# Shaping a nanobody against a crystallin domain

The target is a beta/gamma crystallin "Greek key" domain-containing protein from Clupeocephala, a large group of bony fishes, and the sequence may cover just one domain.

Target sequence: MICLAEQLNVKHINLAHHPHNAQYTSNAGMKLSQNMDRMGKHTGSFRIRLYERPDFQGQTMECSDDCPSLFERFRQREVHSCNVLDGAWIFFEQPNFRGRQYLLERGEYRCFTDWNAMHPTVGSIRRIQDF

The binder is a 122-residue nanobody, with three loops (CDR1, CDR2 and CDR3) on a supporting framework.

Starting sequence: QVQLVESGGGSAQPGGSLRLSCAVSGSTSDVLAYGWFRQAPGKQRELVARILYNNERTNYADSVKGRFTISRDNGWNTVYLQSNSLKPEDSAVYYCNVLMFDPETGKFEYYWGQGTQVTVSS

Computed backbone of the complex, before any changes:
Amino acid sequence: MICLAEQLNVKHINLAHHPHNAQYTSNAGMKLSQNMDRMGKHTGSFRIRLYERPDFQGQTMECSDDCPSLFERFRQREVHSCNVLDGAWIFFEQPNFRGRQYLLERGEYRCFTDWNAMHPTVGSIRRIQDF
Amino acid sequence: QVQLVESGGGSAQPGGSLRLSCAVSGSTSDVLAYGWFRQAPGKQRELVARILYNNERTNYADSVKGRFTISRDNGWNTVYLQSNSLKPEDSAVYYCNVLMFDPETGKFEYYWGQGTQVTVSS
């Protein structure tokens, strides 16, 4: 399924993840600077919630550590929305941290286009511990 | 592989401005973030500003918020730090930095420029 409504809706795309709207609104509890050291690295826990369908619907997959294969762990090859609860994460199109990469900061992503992907394929995910 | 060259440092009066530039060349396809860090004598290097490649979100140290702005040109060939309302405590060597992920090693790699001195007189 393509998230065309999110792509065409300036209020949706720009309000949810646009710098002045999505960043502020979706990060209402944004205290990332409070959990960062002098080098800007995250010092707290890592948590991400992944969803089978857009807008946080369907089967939920939760991670607090690196996942080298979403298929082996969750029997899923796609992520349509997600909520990055703590820390920052990289999505990889292929298992074992291969393929095209997408960096996701804390916040809500109601559709895969919200992390600039053209397809919902996610094979692996990894925490960014050095960021 | 990736090369970073800072310029635009120098002396300023309190309340003045400087625009730092970081020329970025080489293999940049795997860059996750571009940053500016600084290090004053006897102190640890600290983040000043950071911009993410994929969504252009920015982060700033509390000490520079509202005064400094990180930006880039269209091709990501140059990353800038516009440093306004300078204070003596902003005096430091400023380093450009990129963060990359190496899928072969599974590790994040930092690449640094040589640094450019900023001195704000009292």
């Amino acid at each position: 399924m393509i998230c065309l409504a999110e792509q065409l809706n300036v209020k949706h795309i720009n309000l949810a993840h646009h710098p002045h709207n999505a960043q502020y609104t979706s990060n209402a509890g944004m205290k990332l600077s409070q959990n960062m050291d002098r080098m800007g690295k995250h010092t707290g826990s890592f948590r991400i919630r992944l969803y089978e369908r857009p807008d946080f619907q369907g089967q939920t997959m939760e991670c607090s550590d690196d996942c080298p294969s979403l298929f082996e762990r969750f029997r899923q090859r796609e992520v349509h929305s997600c909520n990055v609860l703590d820390g920052a994460w990289i999505f990889f199109e292929q298992p074992n941290f291969r393929g095209r990469q997408y960096l996701l900061e804390r916040g809500e992503y109601r559709c895969f286009t919200d992390w600039n992907a053209m397809h919902p394929t996610v094979g692996s995910i990894r925490r960014i511990q050095d960021f | 592989q990736v090369q970073l060259v800072e310029s635009g440092g120098g002396s300023a009066q309190p309340g003045g401005s400087l625009r730092l530039s970081c020329a970025v060349s080489g293999s940049t396809s795997d860059v996750l973030a571009y940053g500016w860090f600084r290090q004053a004598p006897g102190k640890q290097r600290e983040l000043v500003a950071r911009i993410l490649y994929n969504n252009e979100r920015t982060n700033y140290a509390d000490s520079v918020k509202g005064r400094f702005t990180i930006s880039r040109d269209n091709g990501w060939n140059t990353v800038y730090l516009q440093s306004n309302s300078l204070k003596p405590e902003d005096s430091a060597v400023y380093y450009c930095n990129v963060l990359m992920f190496d899928p072969e090693t599974g590790k994040f790699e930092y690449y640094w420029g040589q640094g450019t001195q900023v001195t704000v007189s009292s």

Residues are numbered sequentially along each chain, without an antibody numbering scheme. The target's site has a greasy patch including Ile90, Phe92, Phe97, Leu103 and Phe131, with charged Glu105, Arg126 and Asp130 alongside. The binder's framework meets the target's loop from Arg38 to Gly40.

Every structure here is modelled, and every verdict on binding is a prediction from those models, not a measurement. Each trial alters the working design, meaning the best one so far.

## Trial 1

In which direction does Phe101Trp push predicted binding? Nowhere; it stays put. In CDR3, phenylalanine lies against the target's Phe92, Phe97, Gln101 and Arg126. The larger tryptophan keeps all but Phe97 as the binder repositions, so its extra surface apparently buys little here. Phe101 stays.

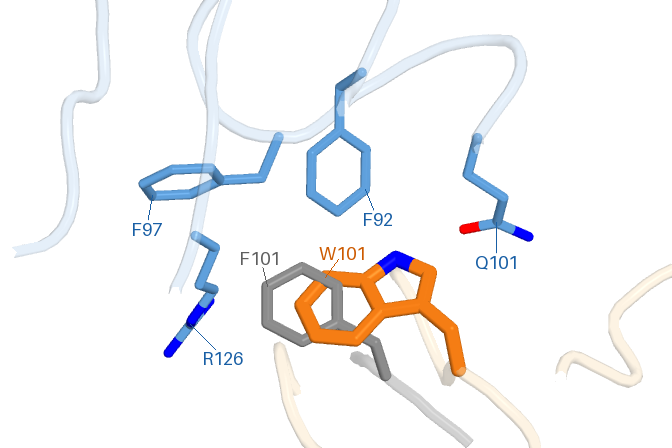
Phe101Trp beside the target's Phe92, Phe97, Gln101 and Arg126, with the old side chain gray, the new one orange and target residues blue. Throughout, dashed lines are the polar contacts of just the one model drawn; some don't hold up in repeat predictions, and the text doesn't count them.

## Trial 2

Is the Glu104Leu variant predicted to bind more tightly than the working design? No, binding is essentially unchanged. This CDR3 glutamate only grazes the target's Arg98, and leucine finds no lasting partner. The position seems too peripheral to matter much, and Glu104 remains.

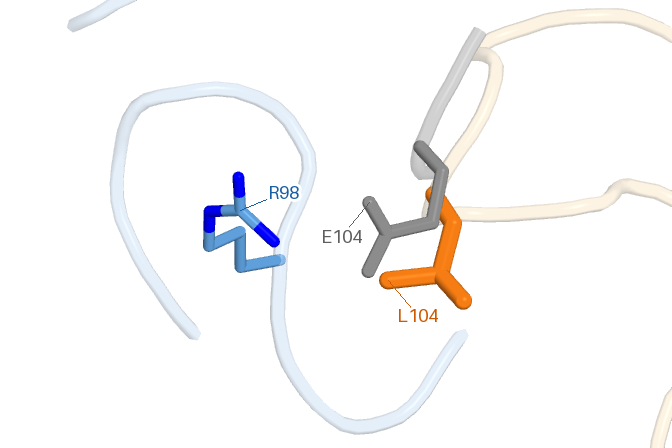
Glu104Leu near the target's Arg98.

## Trial 3

Would we regret ordering Gly106Leu? No, it improves predicted binding. The CDR3 glycine hydrogen-bonds through its backbone to the target's Arg126. Leucine preserves that bond and adds a greasy side chain against the target's Phe97, a plausible source of the gain. It joins the working design.

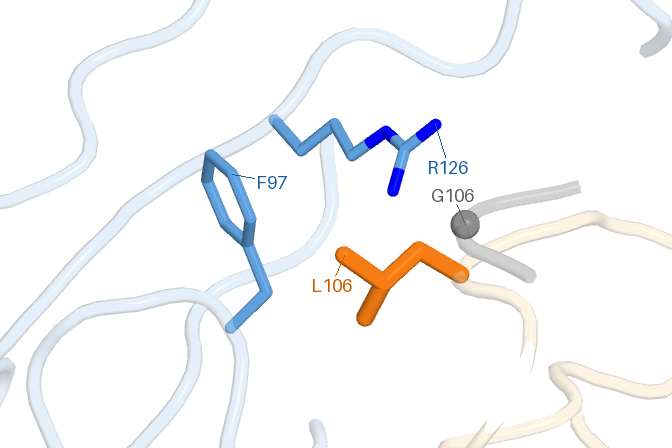
Gly106Leu with the target's Phe97 and Arg126.

## Trial 4

Is the Leu52Ile variant expected to bind worse? No, better, and the swap is kept. Both CDR2 side chains touch the target's Leu103, Glu105 and Phe131. The new contacts arise elsewhere: the binder's Leu99, Phe108 and Tyr110 reach the target's Ile128, Asp130 and Lys41, respectively. Isoleucine branches closer to the backbone, which may seat the binder more snugly.

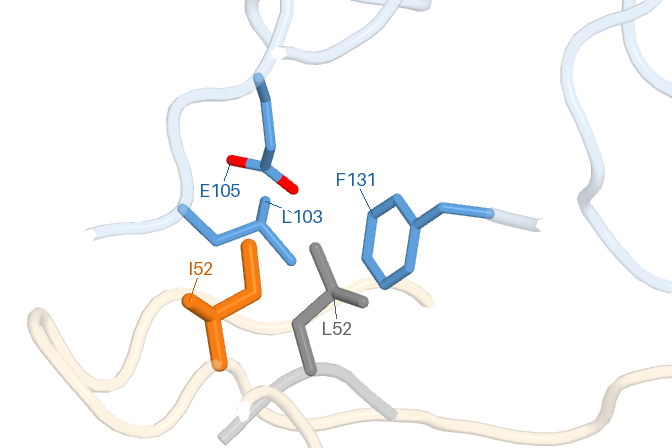
Leu52Ile among the target's Leu103, Glu105 and Phe131.

## Trial 5

Which way does Tyr110His move computed binding? Neither way. This CDR3 tyrosine leans on the target's Lys41 and Asp130 and hydrogen-bonds to the Asp130 backbone. The smaller histidine retains only the bond, and the binder's Phe108 also leaves Asp130, suggesting that the lost contacts count for little. Tyr110 stays.

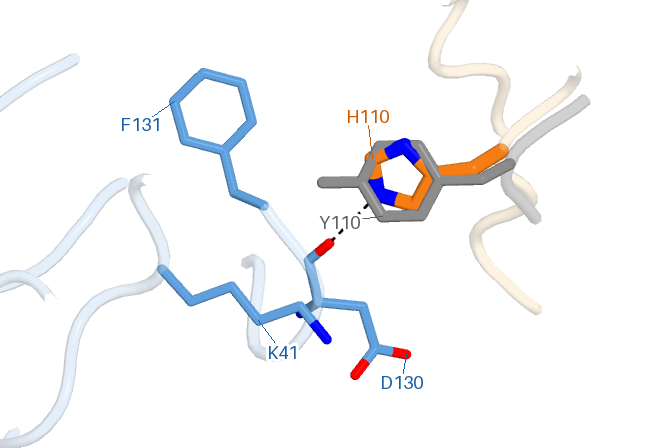
Tyr110His with the target's Lys41, Asp130 and Phe131.

## Trial 6

Does Arg50Tyr/Asn54Asp give a tighter predicted complex? No; binding is far weaker, with no reliable placement of the binder. In CDR2, Arg50 had rested on the target's Phe131 and bonded to the Gly40 backbone. Asn54 had touched the target's Tyr102 and hydrogen-bonded with Leu103, Trp115 and Asn116.

Aspartate cannot donate side-chain hydrogen bonds as asparagine does, and tyrosine lacks arginine's charge and flexibility. Either could be responsible, and both are dropped.

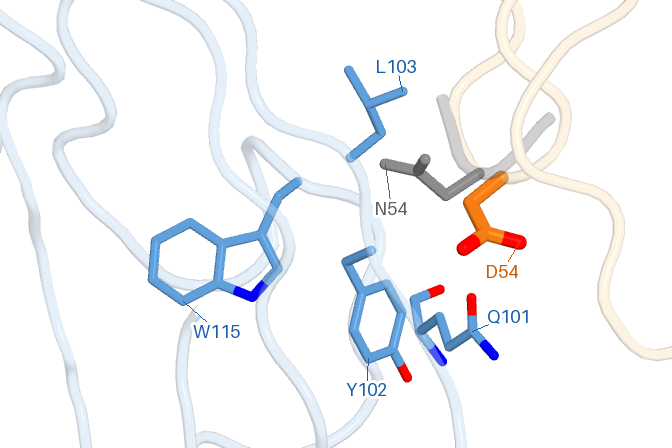
Asn54Asp, laid onto the earlier design's pose, with the target's Gln101, Tyr102, Leu103 and Trp115.

## Trial 7

Would Leu106Met be an order to regret? Not really; predicted binding is unchanged. Like leucine, methionine touches the target's Phe97 while its backbone bonds to Arg126. Either greasy side chain seems to serve this CDR3 position, and leucine stays.

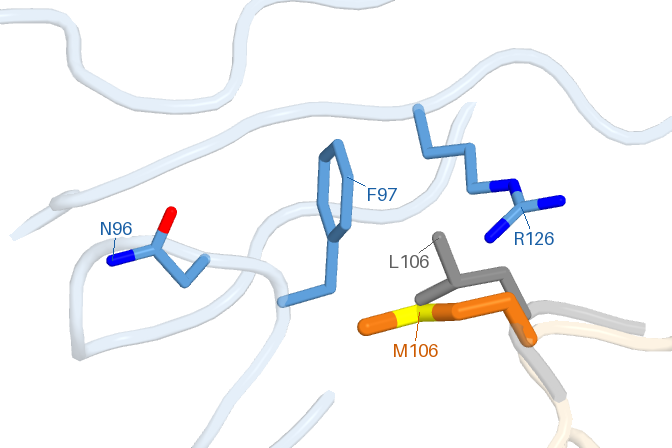
Leu106Met near the target's Asn96, Phe97 and Arg126.

## Trial 8

Is Asn54Ser/Arg57Ser going to bind worse in the model? Yes, worse, so both CDR2 swaps are discarded. Serine at 54 keeps much of asparagine's network but loses the bond to the target's Trp115 backbone and the snug contact with Leu103. At 57, arginine's contact and hydrogen bond with the target's Tyr109 give way to a serine bond with Glu105.

The binder's Arg50 gains a salt bridge to that glutamate, but its Leu99 and Tyr110 lose contacts. Serine may be too short at either position.

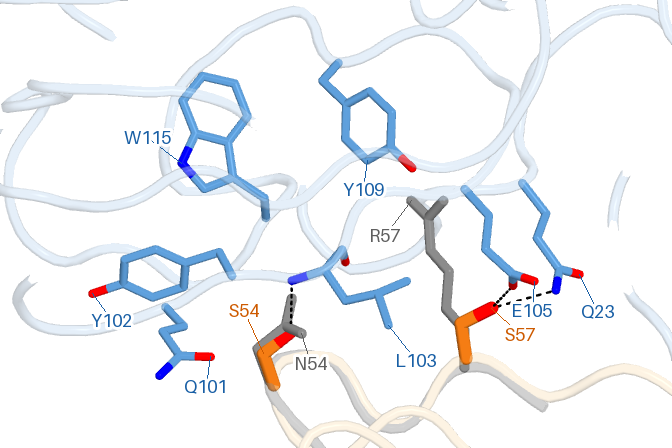
Asn54Ser/Arg57Ser with target residues including Tyr102, Leu103, Glu105, Tyr109 and Trp115.

## Trial 9

In which direction does Leu32His push predicted binding? Downward. The CDR1 leucine touches the target's Ile90 and Gln101. Histidine keeps both, reaches Leu103 and hydrogen-bonds to Gln101. Yet the binder shifts, and its Leu47, Phe108 and Tyr110 lose contacts. A polar ring may fit this greasy spot poorly, so Leu32 stays.

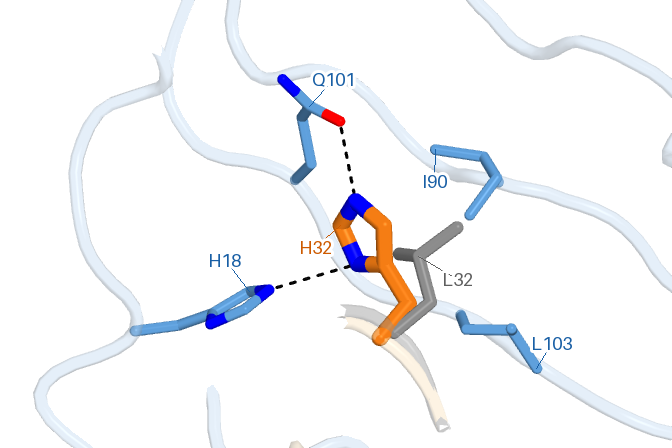
Leu32His with the target's His18, Ile90, Gln101 and Leu103, the old binder laid onto the new pose.

## Trial 10

With Ile52 and Leu106 in place, is Phe101Trp predicted to bind more tightly? Yes, and it is adopted. Tryptophan now keeps all of phenylalanine's target partners: Phe92, Phe97, Gln101 and Arg126. The binder's Asp30 gains a hydrogen bond to the target's Gln101, though its Leu32, Phe108 and Tyr110 shed contacts.

The intervening swaps may let the broader ring settle without giving up Phe97. A swap's value can depend on the rest of the design.

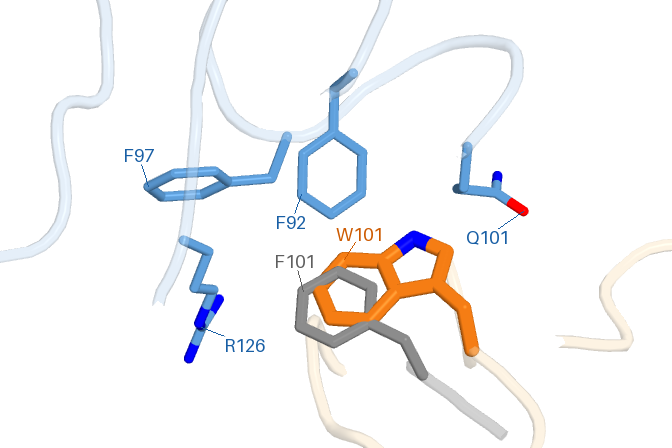
Phe101Trp with the target's Phe92, Phe97, Gln101 and Arg126.

## Trial 11

Would we regret ordering Arg50Asn? Probably; predicted binding gets much worse. In CDR2, arginine lies against the target's Phe131, which the shorter asparagine only brushes. The binder moves, and framework residues Phe37, Glu46 and Leu47 lose contacts with the target's Arg38 and Met39. Arginine's long, charged side chain may brace this whole end of the interface, and it stays.

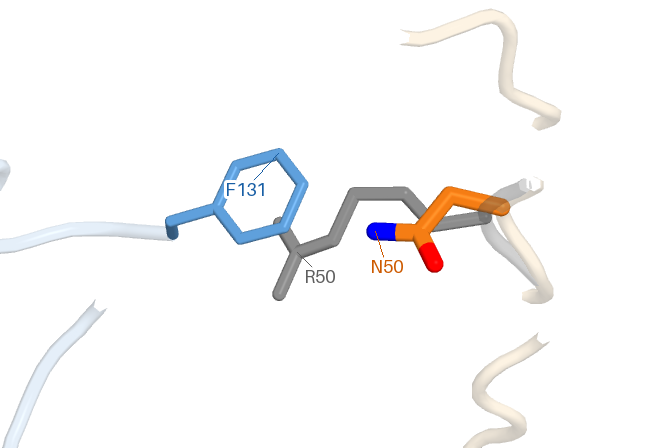
Arg50Asn beside the target's Phe131, the old binder laid onto the new pose.

## Trial 12

Is Asp30Asn/Phe108Glu expected to bind worse? No, better, and both swaps carry forward. In CDR1, asparagine maintains aspartate's hydrogen bond to the target's Gln101. In CDR3, phenylalanine had touched the target's Ile90, Arg126 and Ile128; glutamate keeps Ile128 and forms a salt bridge with Arg126.

As the binder resettles, its Asn55 engages the target's Asp114 and Trp115, its Leu32 regains Gln101, and its Trp112 leaves Met39. The charge pairing is an appealing explanation, but neither swap is tested alone.

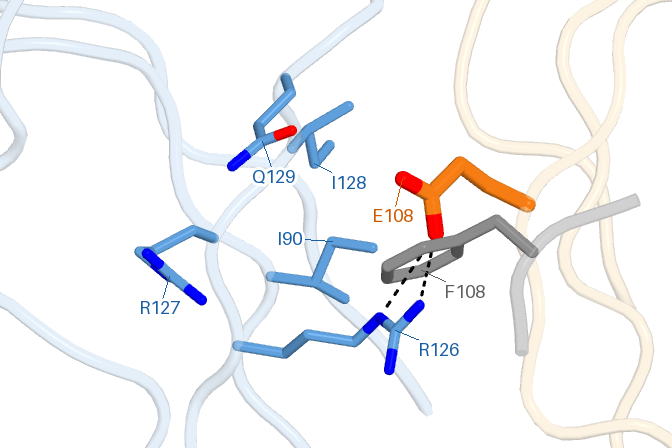
Phe108Glu with target residues including Ile90, Arg126 and Ile128.

## Trial 13

Where does Tyr110His take predicted binding in this setting? Nowhere. Histidine matches tyrosine's contact with the target's Asp130, including the bond to its backbone. After a shift, the binder's Arg50 and Glu108 bond to the backbones of the target's Phe131 and Gln129, respectively, without evident benefit. Tyr110 remains.

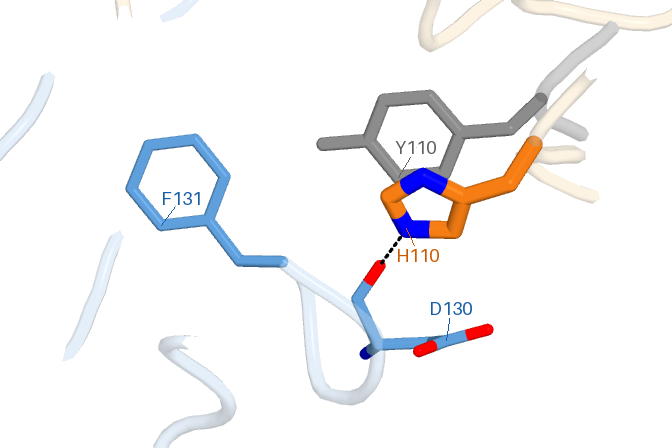
Tyr110His beside the target's Asp130 and Phe131.

## Trial 14

Does Ile52Lys/Thr58Val bind more tightly in the model? No, far more weakly, and both CDR2 swaps are rejected. Lysine still touches the target's Leu103 and Phe131, and turns isoleucine's contact with Glu105 into a salt bridge. Neither residue at 58 holds on to the target.

The binder shifts, its Leu32 and Asn54 lose contacts, and its Glu108 approaches the like-charged target Asp130. Placing a charge among greasy residues is the likelier culprit, although valine could disturb the loop.

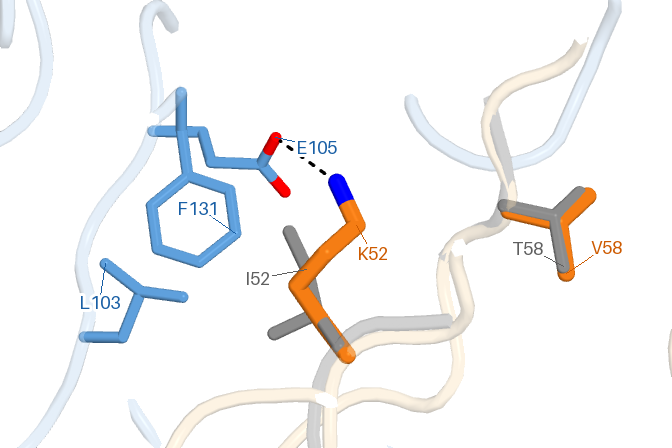
Ile52Lys/Thr58Val with the target's Leu103, Glu105 and Phe131, the old binder laid onto the new pose.

## Trial 15

Would Glu108Thr/Tyr110His be a regrettable order? Not really; computed binding is about the same. In CDR3, threonine gives up the salt bridge to the target's Arg126 and merely skims Ile90 and Ile128, while histidine holds Asp130 as tyrosine does. The binder shifts, and its Arg50 bonds to the target's Phe131 backbone.

The salt bridge therefore looks dispensable here, a reason not to credit it with the gain in trial 12. Neither swap is kept.

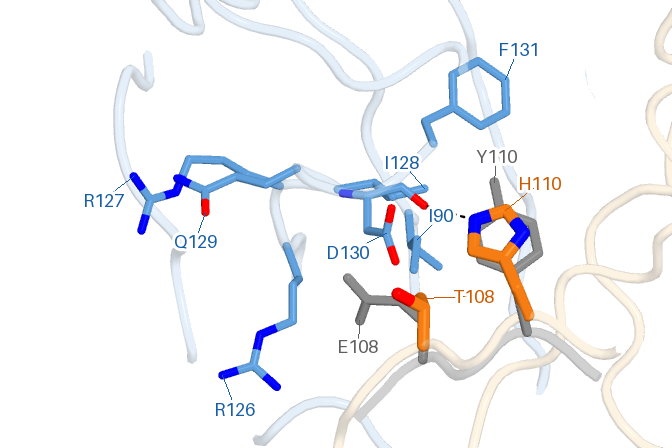
Glu108Thr/Tyr110His with target residues including Ile90, Arg126, Ile128 and Asp130.

## Trial 16

Is Leu99Phe/Tyr110His predicted to bind worse? No, about equally. At 99 in CDR3, leucine touches the target's Phe131, and phenylalanine also reaches Leu103 and Ile128. Histidine keeps only the bond to the target's Asp130 backbone. In the altered arrangement, the binder's Leu32, Ile52 and Asn55 lose contacts, perhaps offsetting the ring's wider reach. The working design stands.

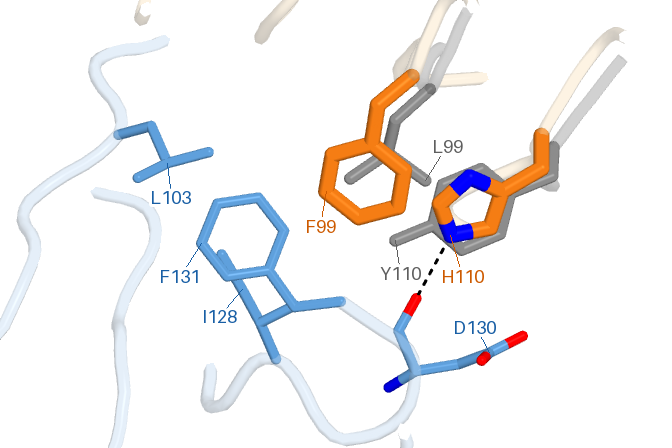
Leu99Phe/Tyr110His with the target's Leu103, Ile128, Asp130 and Phe131.

## Trial 17

In which direction does Ser29Thr push predicted binding? It stays put. The CDR1 serine's backbone bonds to the target's Gln101, whereas threonine makes no lasting contact, and the shifted binder's Leu32 also leaves Gln101. The contacts do not explain why these losses cost so little. Ser29 stays.

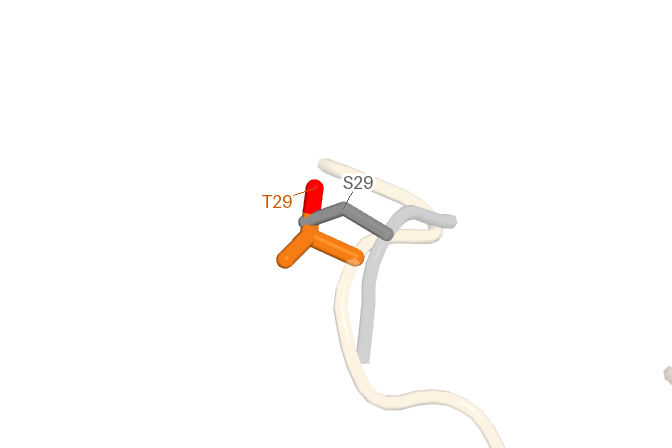
Ser29Thr, with the old binder laid onto the new pose and no target residue close enough to draw.

## The resulting design

The best design comes from trial 12 and carries Asp30Asn/Leu52Ile/Phe101Trp/Gly106Leu/Phe108Glu. It is predicted to bind far better than the starting nanobody, with a confidently modelled interface.

Final sequence: QVQLVESGGGSAQPGGSLRLSCAVSGSTSNVLAYGWFRQAPGKQRELVARIIYNNERTNYADSVKGRFTISRDNGWNTVYLQSNSLKPEDSAVYYCNVLMWDPETLKEEYYWGQGTQVTVSS

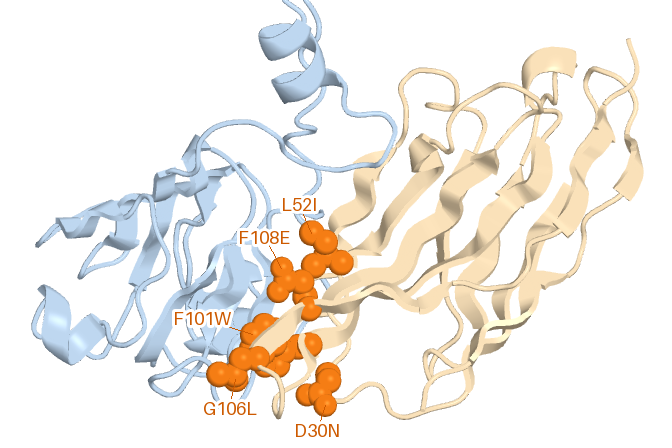
The final complex, with the target pale blue, the binder pale orange and side chains that differ from the start as orange spheres.

## What this target wants

The predictions favor nonpolar side chains over the target's greasy patch. The binder's Leu32 covers Ile90 and Leu103, its Ile52 spans Leu103 and Phe131, and its Leu99 adjoins Phe131. Tryptophan at 101 suits the surface around the target's Phe92 and Phe97, though it helps only after the swaps at 52 and 106. At 106, leucine or methionine is preferred to glycine, even though leucine's contact with Phe97 is absent from the final model.

Around this patch, the models favor keeping the binder's long Arg50 against the target's Phe131, and its framework against Arg38 and Met39. The binder's Asn54, bonded to the target's backbone, and Arg57, beside Tyr109, are best retained, though neither is tested alone. Asn30 and Glu108 help as a pair, while positions 29, 104 and 110 tolerate the alternatives tried.

The predictions argue against shortening Arg50, trimming both 54 and 57 to serine, or putting polar or charged groups at 32 and, probably, 52. A new hydrogen bond or salt bridge is a poor bargain when it unsettles the surrounding fit.